# Designing a minibinder for Immunity protein 41

A methionine sits in a strongly acidic stretch of Immunity protein 41 from Ruminococcus, a greasy side chain just after three aspartates in a row. It belongs to the site approached here by a helical minibinder of 93 residues.

Target sequence: MDIEEAKLILSDNFNVKGNTLIGIMHEYSRFPKVEFWQAYESIECLAKNKIFSRELAEQVSYCYHNFLKGCLYHFAGGDEYSLDDMPDNFDAYIERLEYIQLYFFRGFDKELDDDMFELERYG

Starting binder sequence: SDEEDMAIAERIVERLQDLGEKLVGSGGLSSDEVVAIAKAAIKSAADEVPPNEAAENEVFEAGKDLLRELRKHGAITARQKRYLAFVLLAAFN

This is the structural model for those sequences.
Amino acid sequence: MDIEEAKLILSDNFNVKGNTLIGIMHEYSRFPKVEFWQAYESIECLAKNKIFSRELAEQVSYCYHNFLKGCLYHFAGGDEYSLDDMPDNFDAYIERLEYIQLYFFRGFDKELDDDMFELERYG
Amino acid sequence: SDEEDMAIAERIVERLQDLGEKLVGSGGLSSDEVVAIAKAAIKSAADEVPPNEAAENEVFEAGKDLLRELRKHGAITARQKRYLAFVLLAAFN
């Protein structure tokens, strides 16, 4: 994934387009694993390249915030807020997104290996 | 010098390895107590390592190995490993 592709994915997600993580959760009431990893990889791409701006920070924060809200509403909301395909290990997805958001904001030089996480990459 | 920095890093690495062996072998500690000890050791290691990239990397890698060891032998839960991993990350960045 290149930087321009990463920026486009985050921008589309911020605009709630129907082929994005937040777009699918909001419009189709489904937990979209493929689009989760696309969003994760987009944030990872920016973090590894030390790319940061106020606009990108808003989009990354929107992604994490609304992913959390989607999970929360699934358990606390009525049937209208239920997500299809909600994984039993949804908290492991939150852990992955929490890490990659922190990496993006902090610009870490040292990073965690994939085996430090419960959730395998692309799991 | 780089040689002095790496010597200090190696002593810290050995200390973390010895700690791992002791914590894995301990029958009297709860996982919460193991977490508290490992957290303190990670923070101490980060404070003591010289500001040298190679030295810092050696100690950071030893920290990751400590967490793998503790989890592999059941001294900590998966959630506790995640917590300590974030402590390690924050301490070295």

Each candidate makes one mutation in the working design, meaning the best binder so far. All structures are computed, and every outcome is a prediction drawn from the modelled interface, with nothing measured.

1. What happens with aspartate in place of Ser44, a residue on binder helix 2 that has no stable contact with the target? The candidate comes out ahead in the prediction and becomes the working design. The aspartate finds no lasting partner on the target either, so contacts do not explain the gain.

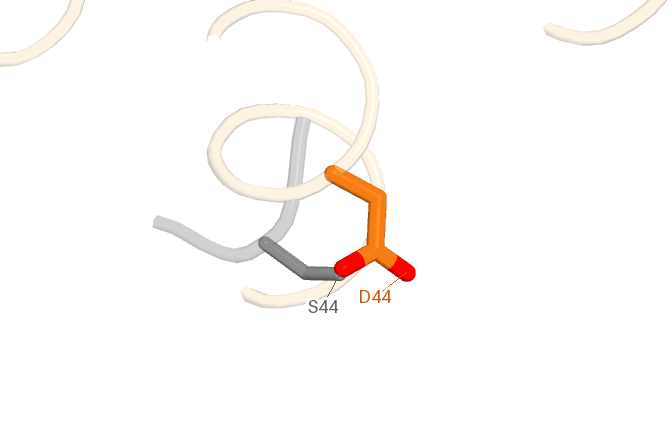
Aspartate (orange) in place of Ser44 (gray), with no target residue (blue in the close-ups) near enough to draw. Each close-up shows one of several predicted models, with close polar atoms joined by dashes; the text counts only contacts that most of the models share.

2. The binder's last residue, Asn93, rests against target Phe108 and Lys110 and hydrogen-bonds to the backbone of Asp109 and Lys110. How does phenylalanine fare in its place? Predicted affinity decreases sharply. The ring lies against target Arg106 and Phe108, and contacts shift elsewhere. Its side chain cannot form hydrogen bonds, which probably leaves this target loop less well held.

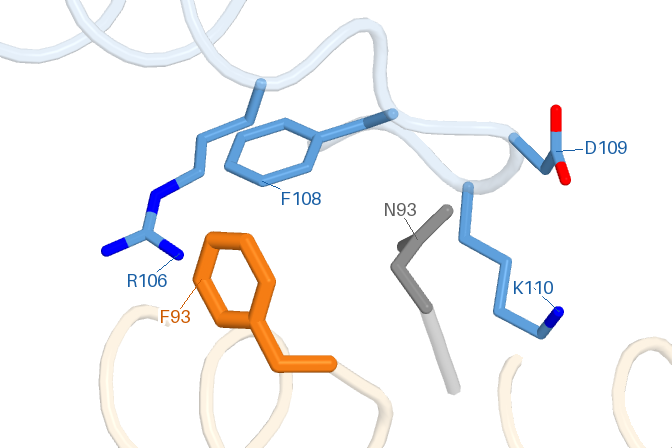
Phenylalanine in place of Asn93, with target Arg106, Phe108, Asp109 and Lys110.

3. What about glutamine in place of Glu56, which only grazes target Lys110 from helix 3? This candidate scores below the working design and is set aside. Glutamine grazes the same lysine, so the contacts offer no clear reason.

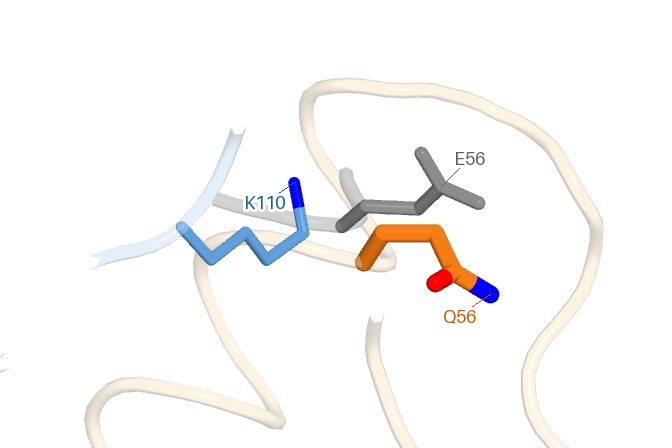
Glutamine in place of Glu56, with target Lys110.

4. Ala85, on binder helix 4, sits against target Leu112. What does glycine do in its place? The predicted effect is strongly negative. Glycine hardly reaches the leucine. Losing the methyl group likely leaves a gap in the hydrophobic packing, and a more flexible backbone may also weaken the helix.

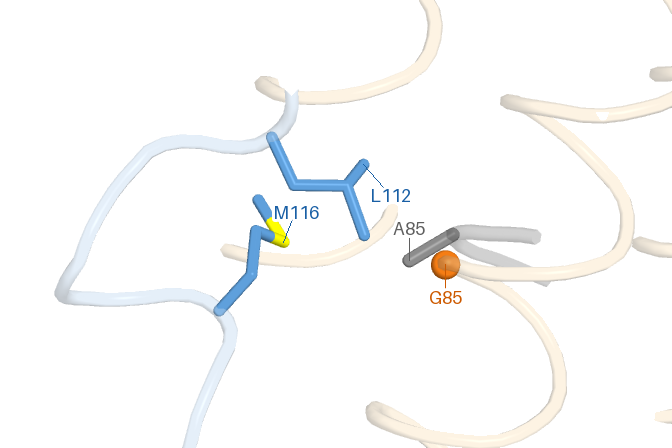
Glycine in place of Ala85, with target Leu112 and Met116.

5. How does methionine fare in place of Phe86, the next residue on helix 4, whose ring meets target Tyr99 and Leu102? It comes out behind in the prediction. Methionine only brushes those residues and target Leu112, suggesting that a flexible chain covers this patch less well than a broad ring, even though both are hydrophobic.

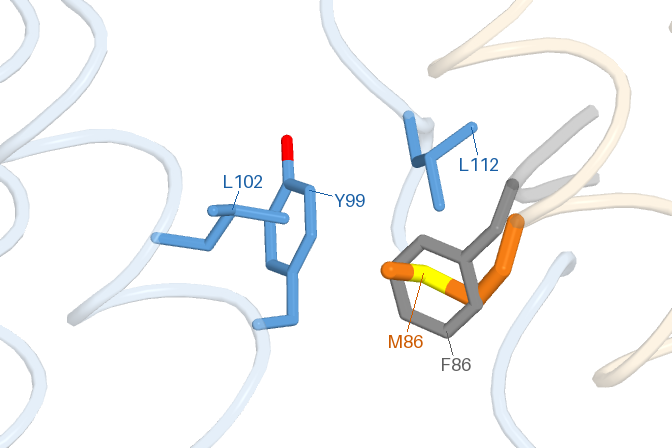
Methionine in place of Phe86, with target Tyr99, Leu102 and Leu112.

6. On binder helix 3, Lys64 lies along target Asp113 and Met116 and forms a salt bridge with the aspartate. What follows from tyrosine in its place? The candidate scores far below the working design. The prediction cannot place this binder reliably, so its contacts are unknown, though losing the charge pair is a plausible cause.

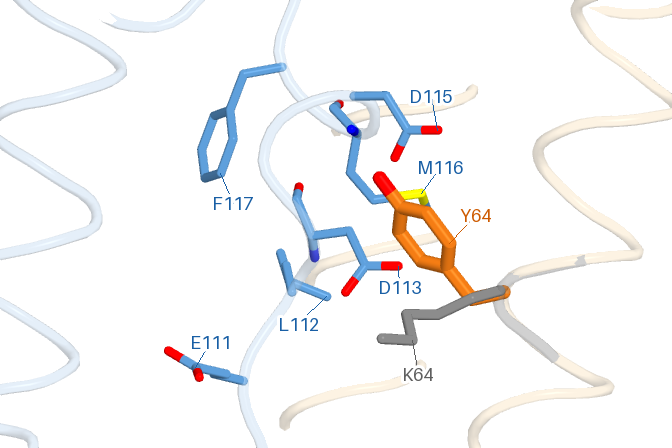
Tyrosine in place of Lys64, laid onto the earlier design's pose, with target residues including Asp113, Asp115 and Met116.

7. And phenylalanine in place of Lys64, the same partner of target Asp113 and Met116? Predicted affinity decreases steeply, again with no trustworthy binding arrangement. With or without a hydroxyl, a neutral ring seems a poor substitute for a flexible, positive side chain beside these acids.

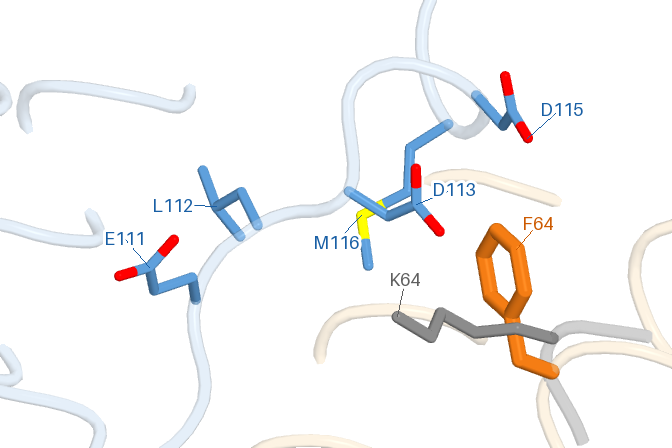
Phenylalanine in place of Lys64, with target Glu111, Leu112, Asp113, Asp115 and Met116.

8. What comes of glutamate in place of Ala40, a helix 2 residue with no persistent target contact? The predicted effect is positive, and Glu40 joins Asp44 in the working design. The glutamate makes no steady contact itself, but binder Arg71 now leans on target Glu118, while binder Arg82 gains a salt bridge to target Asp91 and touches target Ala92. The benefit may therefore be indirect, by a route the contacts do not reveal.

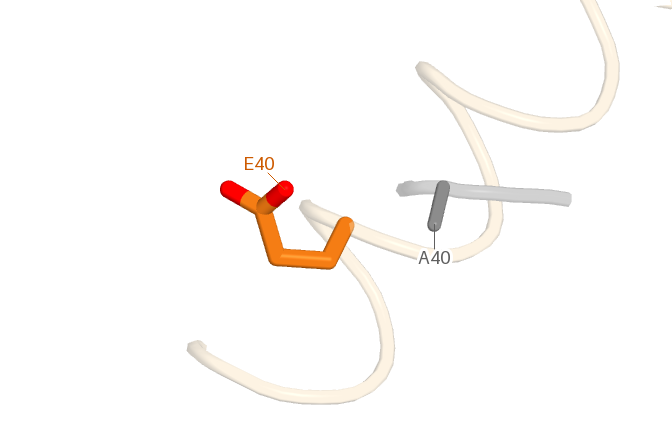
Glutamate in place of Ala40, with no target residue near enough to draw.

9. With Glu40 present in the binder, what does glutamine do in place of Glu56, which still just skims target Lys110? Predicted affinity increases, and the mutation is carried forward. Glutamine also skims the lysine, but the binder's neighbouring Asn57 now presses against it, which may help. The same mutation scores lower in candidate 3, so its effect appears to depend on the rest of the binder.

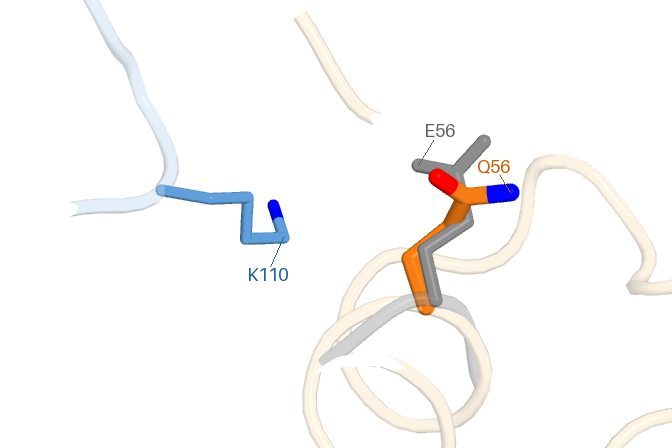
Glutamine in place of Glu56, beside target Lys110.

10. The binder's Phe86 now rests on target Glu95, Tyr99 and Phe117. How does asparagine do in its place? It comes out far behind in the prediction. The short, polar side chain keeps no regular contact with the target. Together with the milder loss for methionine, this suggests that the position needs both size and a nonpolar surface.

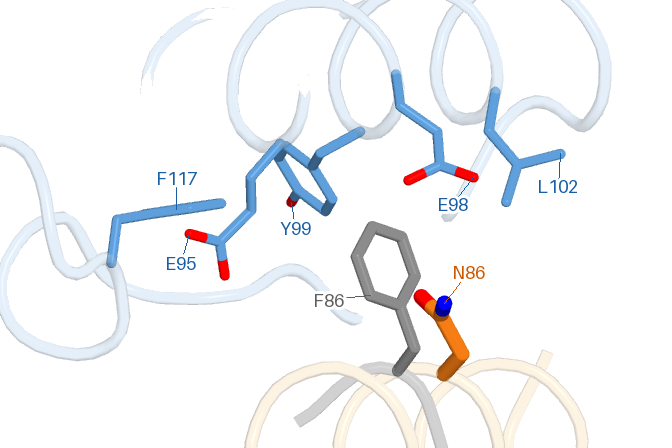
Asparagine in place of Phe86, with target Glu95, Glu98, Tyr99, Leu102 and Phe117.

11. What is the effect of glutamine in place of Phe92, which makes only glancing contact with target Lys110 from the end of helix 4? The candidate scores far below the working design. The glancing contact remains, but binder Arg71 and Lys81 lose interactions with target Glu118, among other shifts. The ring may support the binder's own shape, since its direct contact cannot explain so large a loss.

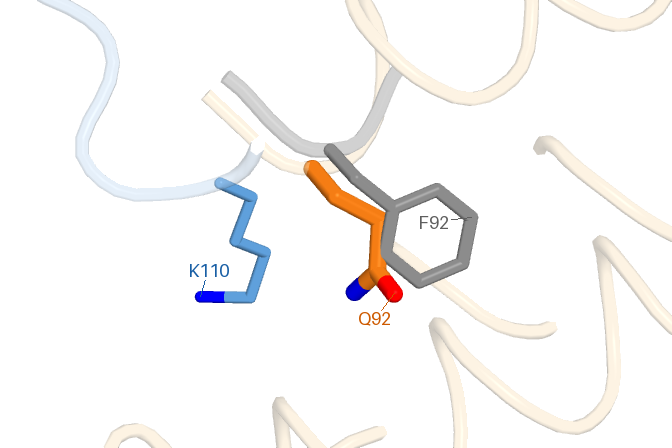
Glutamine in place of Phe92, with target Lys110.

12. Arg68, on binder helix 3, forms salt bridges with target Asp113 and Asp115 and lies against Met116. What happens with alanine in its place? The predicted effect is large and negative. Alanine holds on to none of these partners. Arginine probably suits the spot because its charged tip pairs with the acids while its long side chain covers the methionine.

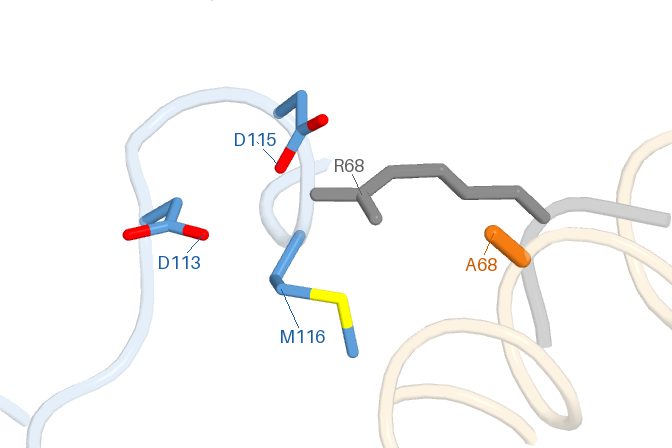
Alanine in place of Arg68, with target Asp113, Asp115 and Met116.

13. How about glutamate in place of Arg71, the helix 3 residue that leans on target Glu118 and forms a salt bridge with it? Predicted affinity decreases greatly. The new side chain has no stable target contact, and the bridges from binder Lys81 to target Glu118 and from binder Arg82 to target Asp91 also disappear. Reversing the charge likely turns attraction into repulsion.

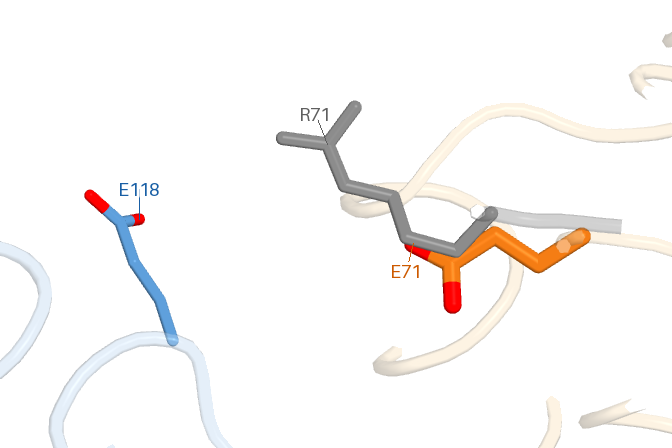
Glutamate in place of Arg71, with target Glu118.

14. What does lysine do in place of Arg71, opposite the same target Glu118? This candidate comes out far behind in the prediction. Despite its positive charge, lysine does not settle against the target, and the same two bridges elsewhere are lost. Arginine's longer reach and broad, forked tip appear to matter here.

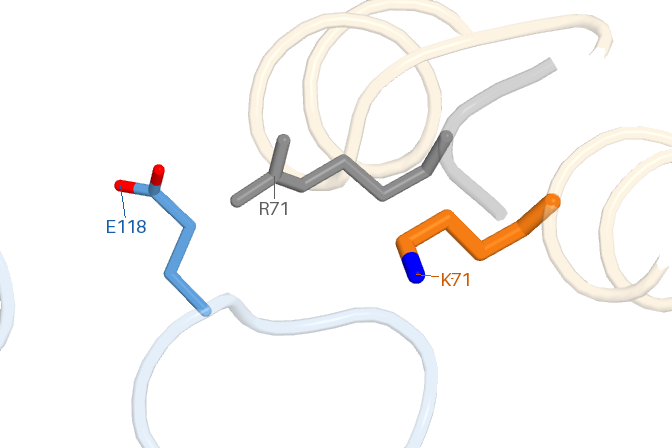
Lysine in place of Arg71, with target Glu118.

15. Arg82, on binder helix 4, touches target Asp91, Ala92, Glu95 and Phe117, with salt bridges to both acids. How does phenylalanine compare in its place? It scores far below the working design. The ring still meets target Glu95 and Phe117 but cannot pair with a charge, so packing alone seems insufficient.

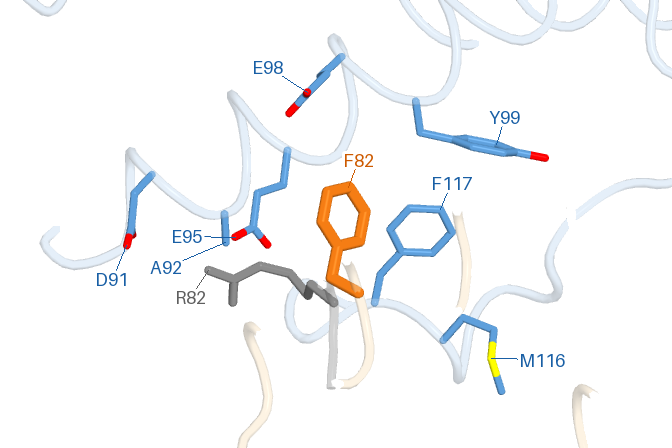
Phenylalanine in place of Arg82, with target residues including Asp91, Ala92, Glu95 and Phe117.

16. What follows from glutamine in place of Phe60, whose ring extends from helix 3 across target Lys110 and Glu111? The predicted effect is strongly negative, and the binder's position on the target becomes uncertain. Charged residues have nonpolar stems, and the ring probably gives them a flat surface that glutamine cannot supply.

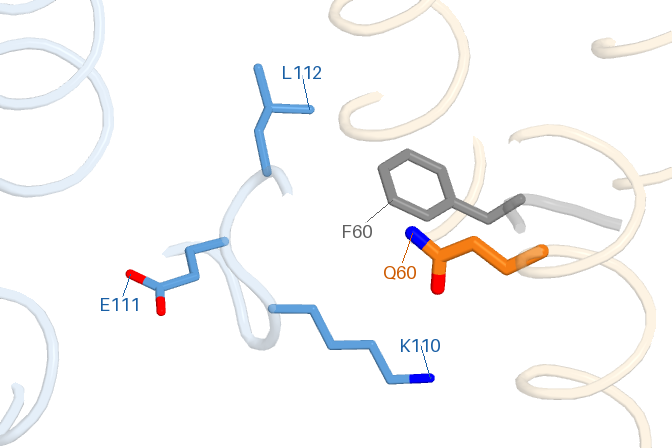
Glutamine in place of Phe60, with target Lys110, Glu111 and Leu112.

17. What about asparagine in place of Arg82, the salt-bridge partner of target Asp91 and Glu95? Predicted affinity decreases. Asparagine touches target Glu95 and hydrogen-bonds to Glu98, but both bridges are gone. That polar bond may be why the loss is milder than with phenylalanine.

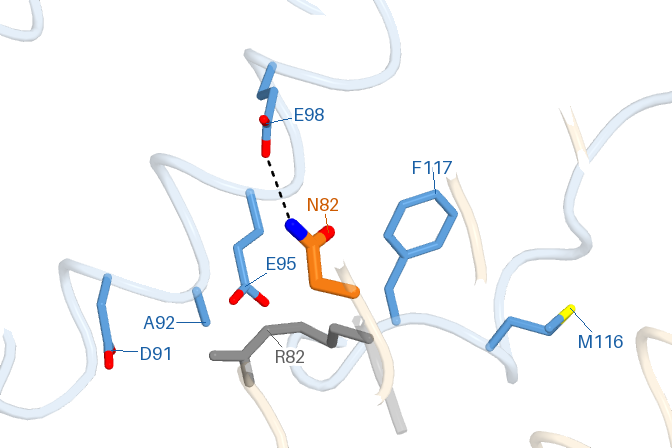
Asparagine in place of Arg82, with target residues including Asp91, Glu95 and Glu98.

18. Leu67, on binder helix 3, nestles against target Met116. How does valine fare in its place? It comes out far behind in the prediction. Valine still touches the methionine, but binder Asn57, Arg71 and Arg82 each lose some packing against the target. Being shorter and less suited to helices, valine may alter how the binder sits.

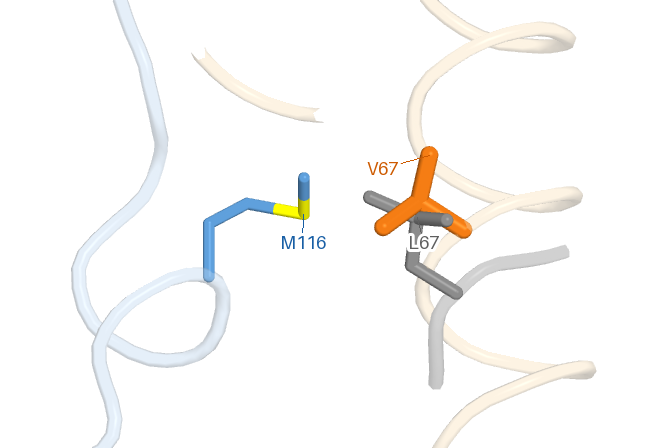
Valine in place of Leu67, with target Met116.

The best design overall is candidate 9, with glutamate in place of Ala40, aspartate in place of Ser44 and glutamine in place of Glu56. It scores far above the starting binder, and its interface is predicted with confidence, although none of these mutations makes substantial contact with the target.

Final binder sequence: SDEEDMAIAERIVERLQDLGEKLVGSGGLSSDEVVAIAKEAIKDAADEVPPNEAAQNEVFEAGKDLLRELRKHGAITARQKRYLAFVLLAAFN

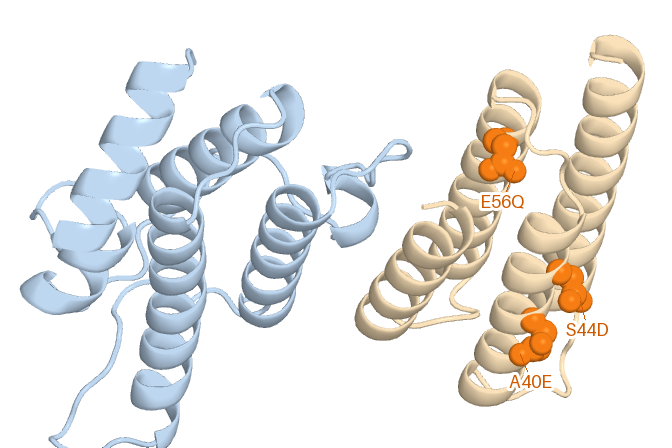
The final complex, with the target in pale blue, the binder in pale orange and the side chains that differ from the start as orange spheres.

Against this target, the predictions favor long, positive side chains on helices 3 and 4, facing the acids. Binder Lys64 and Arg68 share target Asp113, and Arg68 also reaches target Asp115. Binder Arg71 and Lys81 pair with target Glu118, while binder Arg82 spans target Asp91 and Glu95.

They also favor closely fitted nonpolar residues: binder Leu67 on target Met116, binder Ala85 on target Leu112 and Met116, and binder Phe86 and Leu89 around target Tyr99. Along the target loop bearing Lys110, the binder supplies a ring from Phe60 and hydrogen bonds from Asn57 and Asn93. The roles of binder Asn57, Lys81 and Leu89 rest on modelled contacts alone, as no candidate mutates them.

The predictions argue against removing or reversing the positive charges, and even against lysine in place of Arg71. They likewise disfavor shrinking binder Leu67 or Ala85, giving up the rings of Phe60, Phe86 or Phe92, and trading the hydrogen bonds of Asn93 for hydrophobic bulk.